User: My target is the CRISPR-associated endoribonuclease Cas2 from Desulfurella: MTKNYVVIYDITDSKNRYKIARFLFEYGIRTQYSVFEVEVKNSQFNKFIGLLGRKIKKPADKIYIYQLDKNNLKNIQRIGNYENSVIFDFFV

My starting binder is a nanobody: QVQLQESGGGLVQAGGSLRLSCAASGSDLISYLTTWYRQAPGKQREWVATMFRSGLRIYASSVEGRFTLSRDNAKNTVYLQMNSLKPEDTAVYYCNLSRSVAGYWGQGTQVTVSS

Backbone model:
């Protein structure tokens, strides 16, 4: 059993911002520069939260996680497209 | 190691259809997120569609209603059905299997939509 989330982050350090993105790609897809749409197993959610928290410098950095049910996620209205250039920088 | 083979690209007239395939070997598709990206000449790669491990599918706005993801677990293959194709859909299409940002990528398959 899984739940779906929109993850929005504001992280000042570029290296930490990159580490957050790398971690979140395990669970979903980046749909804006600092926004992911993810799926997490219910049994793994507390670990997921803990690992995210360890990757930021409080209180300056922020991560907000909005739970959506699966119908809400697939019904998101998307205006424009985000280019996923960060992923492509790893492929030569 | 996981290997991916995209296929099904080609030349098609506007309004036509193609079905792309992403066949995996070396691991089961169901343990990965499966994502299609595309890259047109002179542009960066853009997201097209993602199938979550649960089978939930989400699509970029430019393709929603026209493209459909499906998965055949017995064949270890994900499909992208592309209907009502437009010249702007012309691109190399890449399949990605991800448990991490690096993931596994195929070599790509060319789709050309003529007007």

How does it sit on the target?

Advisor: The structures and binding effects here are all computed, not measured. Numbering runs sequentially along each chain.

In the binder's CDR2, Phe52 lies against target Glu37, Val38, Glu39 and Leu73, while binder Ser54 and Tyr59 hydrogen-bond to target Glu39 and Arg78, respectively. CDR1's Leu33 rests on target Tyr27 and Gly28, and CDR3's Val101 on target Arg22 and Phe90. Framework Tyr37 and Trp47 cover target Ile29.

User: How does a variant with Ser54 to Asn, Leu56 to Arg and Tyr59 to Glu bind compared with this parent?

Advisor: It is predicted to bind more weakly. In the parent, these positions hydrogen-bond to target Glu39 and Arg78 and lie against Lys70, Leu73 and Lys74. Arginine might be repelled by those lysines, but the variant has no reliable pose to confirm that.

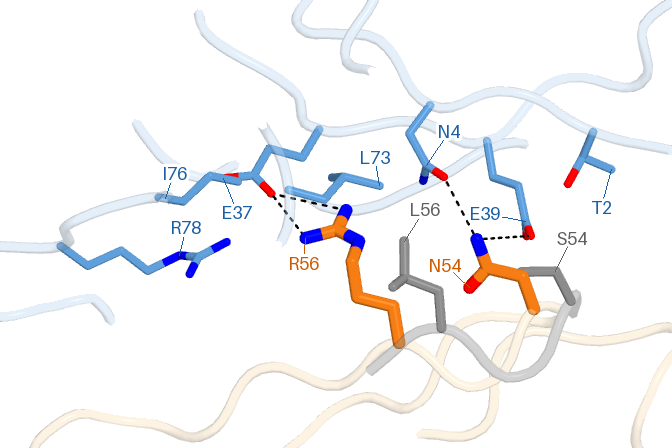
Leu56 to Arg and Ser54 to Asn near target Glu39 and Leu73, with old side chains gray, new ones orange and target residues blue. Here and below, any dashes link polar atoms that lie close in one sampled model; only those that persist from model to model count as bonds in the text.

User: Does Ala102 to Trp affect binding?

Advisor: It doesn't appear to in the predictions. This CDR3 alanine has no consistent partner, whereas tryptophan reaches target Phe90. The added aromatic contact brings no clear benefit, so alanine stays.

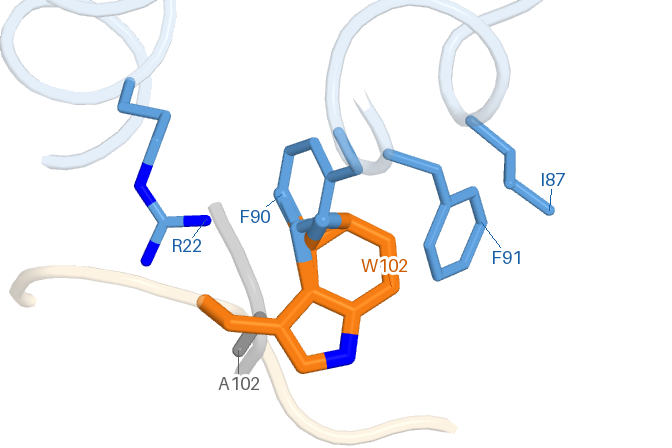
Ala102 to Trp, with target Phe90 and Phe91.

User: Should I worry about Leu33 to Ala with Val101 to Thr?

Advisor: Yes, binding is predicted to worsen. Alanine no longer reaches target Tyr27 and Gly28, and the more polar threonine loses target Phe90 and only grazes Arg22. Either loss of packing could be responsible.

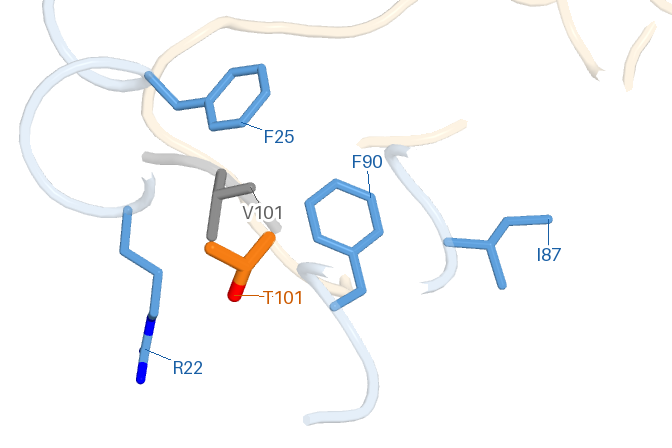
Val101 to Thr, with target Arg22 and Phe90.

User: What's the effect of Arg57 to Ala with Ser100 to Gly?

Advisor: Positive, by prediction, and this becomes the parent. Before and after, binder position 57 only brushes target Lys74, and position 100 target Glu26. Binder Ser98 gains contact with target Phe91. Removing a positive charge near lysine may help, as may a more flexible CDR3, but the two cannot be separated.

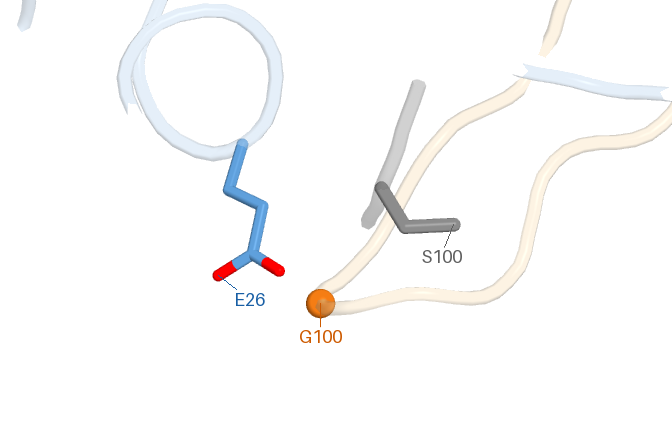
Ser100 to Gly beside target Glu26, with the old binder laid onto the new pose.

User: Is binding lost with Ser54 to Phe?

Advisor: Predicted binding declines sharply. The backbone hydrogen bond to target Glu39 survives, but the one from serine's hydroxyl goes. The ring lies against target Thr2, Glu39 and Lys41, the pose shifts, and several framework contacts disappear. This parent seems to accommodate the bulk poorly.

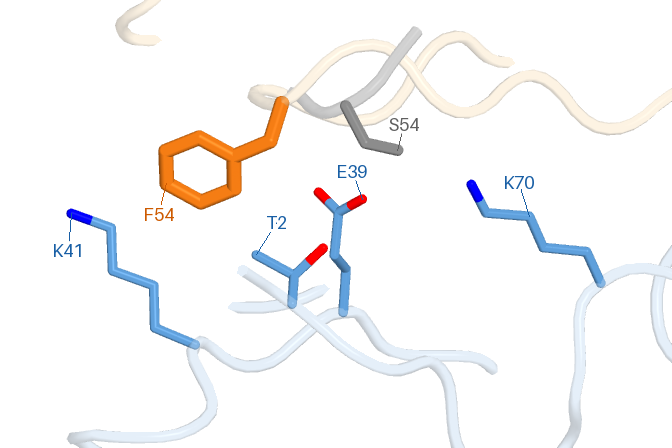
Ser54 to Phe, with target Thr2, Glu39 and Lys41.

User: How does Leu33 to Ala with Val101 to Arg compare with the parent?

Advisor: It is expected to bind far more weakly. Alanine again gives up target Tyr27 and Gly28, while the new arginine puts a positive charge beside target Arg22. Repulsion plausibly compounds the lost packing.

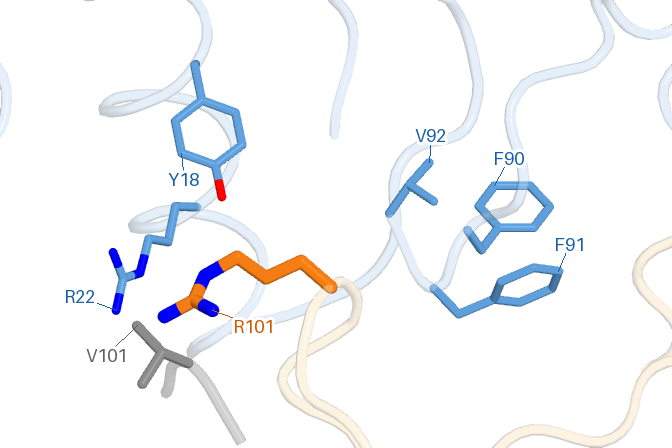
Val101 to Arg near target Tyr18 and Arg22, with the old binder laid onto the new pose.

User: Tell me whether Leu56 to Ala affects binding.

Advisor: It seems to: modelled binding improves, making this the parent. Leucine lay against target Lys70 and Lys74, whereas alanine only skims that surface. Elsewhere, binder Arg53 gains a salt bridge and Gly100 a backbone hydrogen bond to target Glu26, and binder Ile58 meets target Ile29. Some framework contacts go, but the smaller side chain may let the loops settle better.

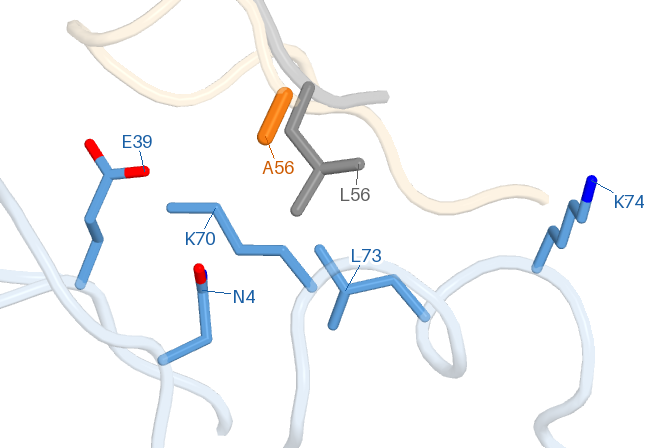
Leu56 to Ala, with target Lys70, Leu73 and Lys74.

User: I'm worried Phe52 to Asn with Tyr59 to Gln might wreck binding. Should I be?

Advisor: Yes, it is predicted to worsen greatly, and no dependable pose emerges. Binder Phe52 covered target Glu37 through Glu39, which a small polar side chain would struggle to do. Binder Tyr59 bonded to target Arg78 through its backbone, which glutamine could also supply. That points toward position 52 without isolating it.

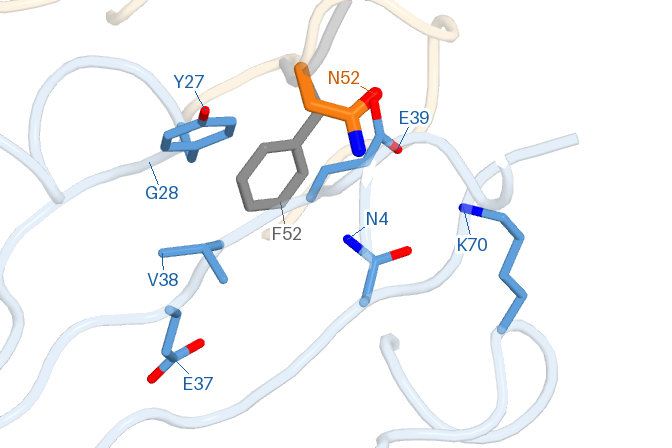
Phe52 to Asn near target Glu37, Val38 and Glu39, with the variant laid onto the earlier design's pose.

User: What's the effect of Thr35 to Leu?

Advisor: Negative, as computed. Either side chain at this CDR1 position makes only glancing contact with target Ile29. Binder Ile58 loses its contact with target Glu37, but the local contacts don't explain the decline.

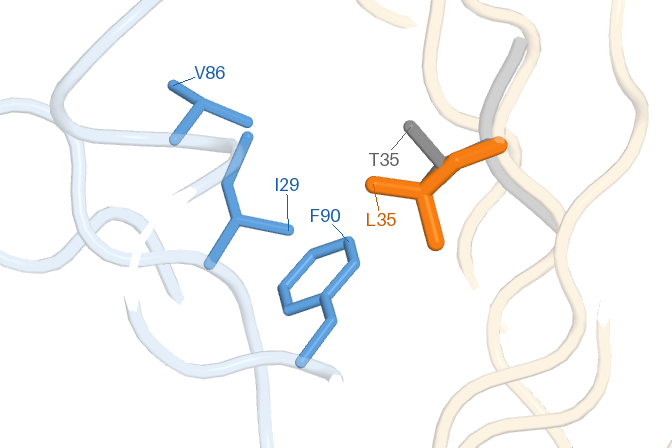
Thr35 to Leu, with target Ile29.

User: Is binding lost with Leu33 to Thr, Ser54 to Arg and Ala56 to Gly?

Advisor: It is predicted to fall steeply, with no trustworthy pose. The mutations remove the leucine resting on target Gly28 and the hydroxyl bonded to target Glu39, and glycine may loosen CDR2. Any attraction between arginine and that glutamate apparently fails to compensate.

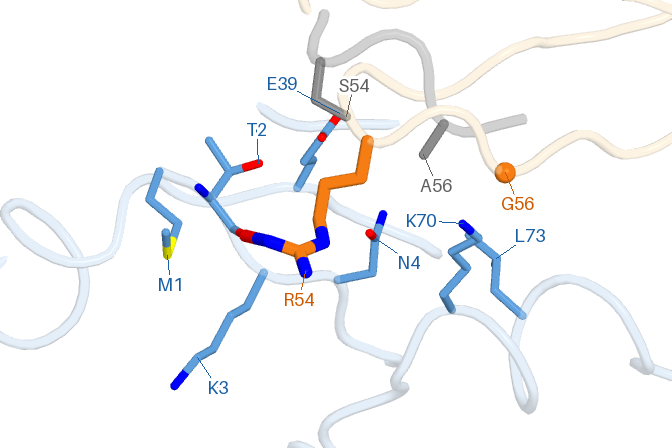
Ser54 to Arg and Ala56 to Gly, with target Glu39 and Lys70.

User: Describe how Ser54 to Phe, Tyr59 to Asp and Val101 to Met together compare with the parent.

Advisor: The variant is predicted to bind more tightly and becomes the parent. Binder Phe54 again lies against target Thr2, Glu39 and Lys41, but now the backbones of binder Arg53 and Ala56 join it in bonding to that glutamate, while some bonds to target Glu26 go. Binder Asp59 keeps the backbone bond to target Arg78 and may suit its charge. Methionine keeps valine's contact with target Arg22, though not with Phe25.

Phenylalanine alone was harmful earlier, so context seems to matter. Either accompanying mutation, or the room left by binder Ala56, could make the difference.

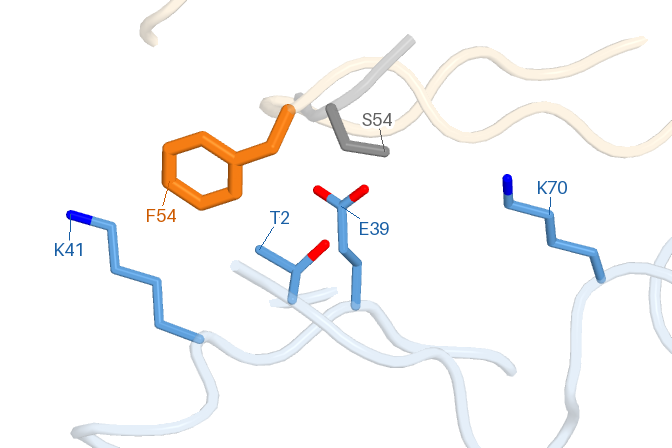
Ser54 to Phe, with target Thr2, Glu39, Lys41 and Lys70.

User: Does Phe52 to Ile affect binding?

Advisor: It seems to: computed binding weakens greatly, and the pose becomes uncertain. The ring spanned target Gly28, Glu37, Val38 and Glu39. Isoleucine is also hydrophobic, so this single mutation suggests the site needs the ring's reach and flat shape.

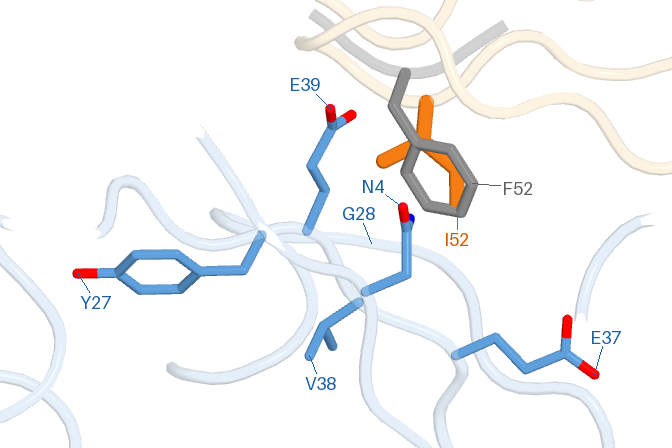
Phe52 to Ile, with target Gly28, Glu37, Val38 and Glu39.

User: Should I worry about Asn96 to Leu, Ala102 to Leu and Gly103 to Met?

Advisor: No, they seem to leave predicted binding alone. None of these CDR3 positions holds a lasting target contact before or after, so the added hydrophobic surface apparently goes unused. The parent stays.

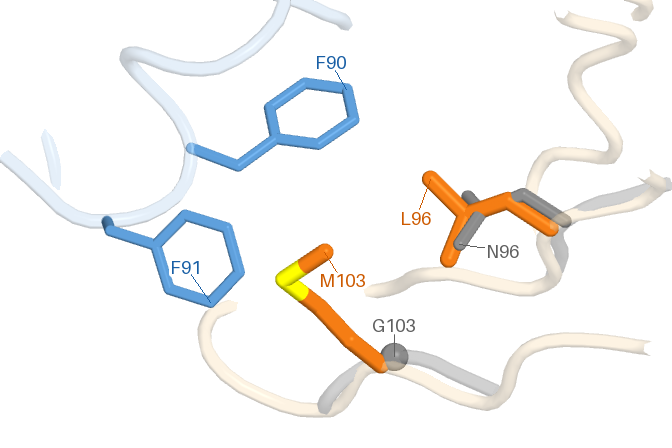
Gly103 to Met and Asn96 to Leu, with target Phe90 and Phe91.

User: What's the effect of Asp59 to Tyr, Gly100 to Asn and Met101 to Glu?

Advisor: Negative, and strongly so in the predictions. Tyrosine retains the backbone bond to target Arg78. Asparagine rests on target Glu26 but lacks glycine's backbone bond to target Phe25, and binder Arg99 loses its salt bridge to target Glu26. The new glutamate stays against target Arg22 and bonds to Tyr18. A disturbed CDR3 is a plausible cause, though losing the aspartate may also count.

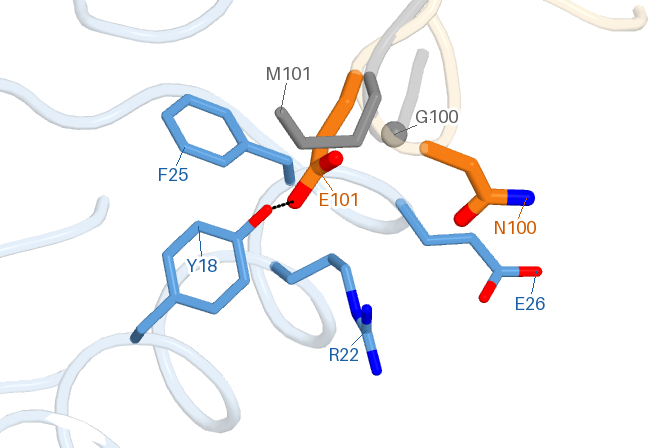
Met101 to Glu and Gly100 to Asn, with target Tyr18, Arg22, Phe25 and Glu26.

User: Is binding lost with Leu33 to Ile, Ala102 to Leu and Gly103 to Met?

Advisor: No, it's predicted to be preserved, without a gain to carry forward. Isoleucine sits on target Gly28 as leucine does, and the two CDR3 positions still find no consistent partner.

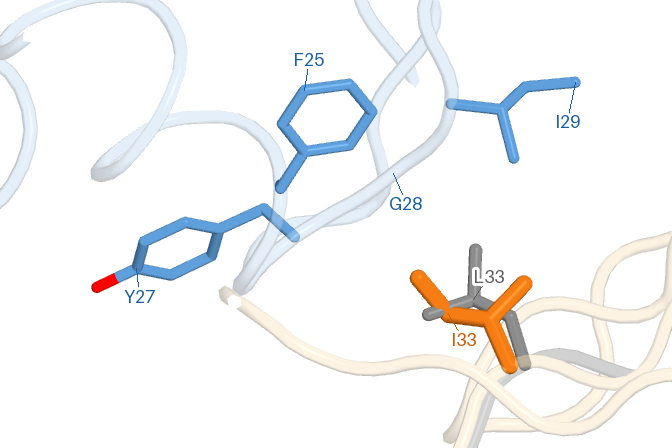
Leu33 to Ile, with target Tyr27 and Gly28.

User: How does just Leu33 to Ile with Gly103 to Met compare?

Advisor: It is expected to bind about as the parent does, so the parent stays. Isoleucine again keeps the contact with target Gly28. Methionine now reaches target Phe88, which glycine did not, with no evident benefit.

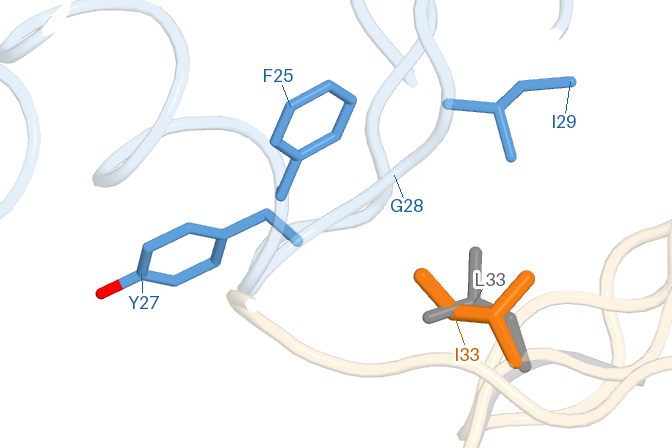
Leu33 to Ile, with target Phe25, Gly28 and Ile29.

User: Which design comes out best overall?

Advisor: This one: QVQLQESGGGLVQAGGSLRLSCAASGSDLISYLTTWYRQAPGKQREWVATMFRFGAAIDASSVEGRFTLSRDNAKNTVYLQMNSLKPEDTAVYYCNLSRGMAGYWGQGTQVTVSS

It carries Ser54 to Phe, Leu56 to Ala, Arg57 to Ala, Tyr59 to Asp, Ser100 to Gly and Val101 to Met. It is predicted to bind far better than the start, with a confidently modelled interface.

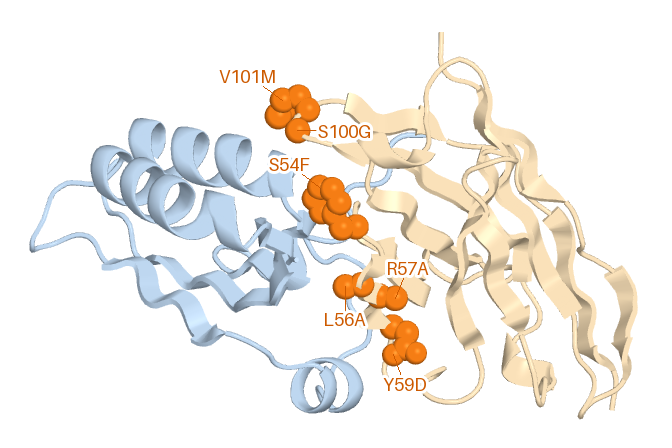
The whole final complex, with the target pale blue, the binder pale orange and side chains that differ from the start as orange spheres.

User: What does this target want from a binder?

Advisor: The predictions favor a CDR2 with phenylalanine at 52 across target Glu37 through Glu39, a small alanine at 56, and backbone hydrogen bonds to target Glu39 and Arg78. Phenylalanine at 54 is favored only in combination, here with binder Ala56, Asp59 and Met101.

In CDR3, they favor Arg99 pairing with target Glu26, glycine at 100 bonding to target Phe25, and a nonpolar side chain at 101 against target Arg22. Leucine or isoleucine at binder position 33 covers target Gly28, and framework Tyr37 and Trp47 meet target Phe88.

They argue against replacing binder Phe52 or putting leucine at 35. Shrinking 33 or placing a charge at 101 also looks unfavorable, though that evidence comes only from combined mutations. Extra hydrophobic bulk at 96, 102 or 103 brings no predicted gain.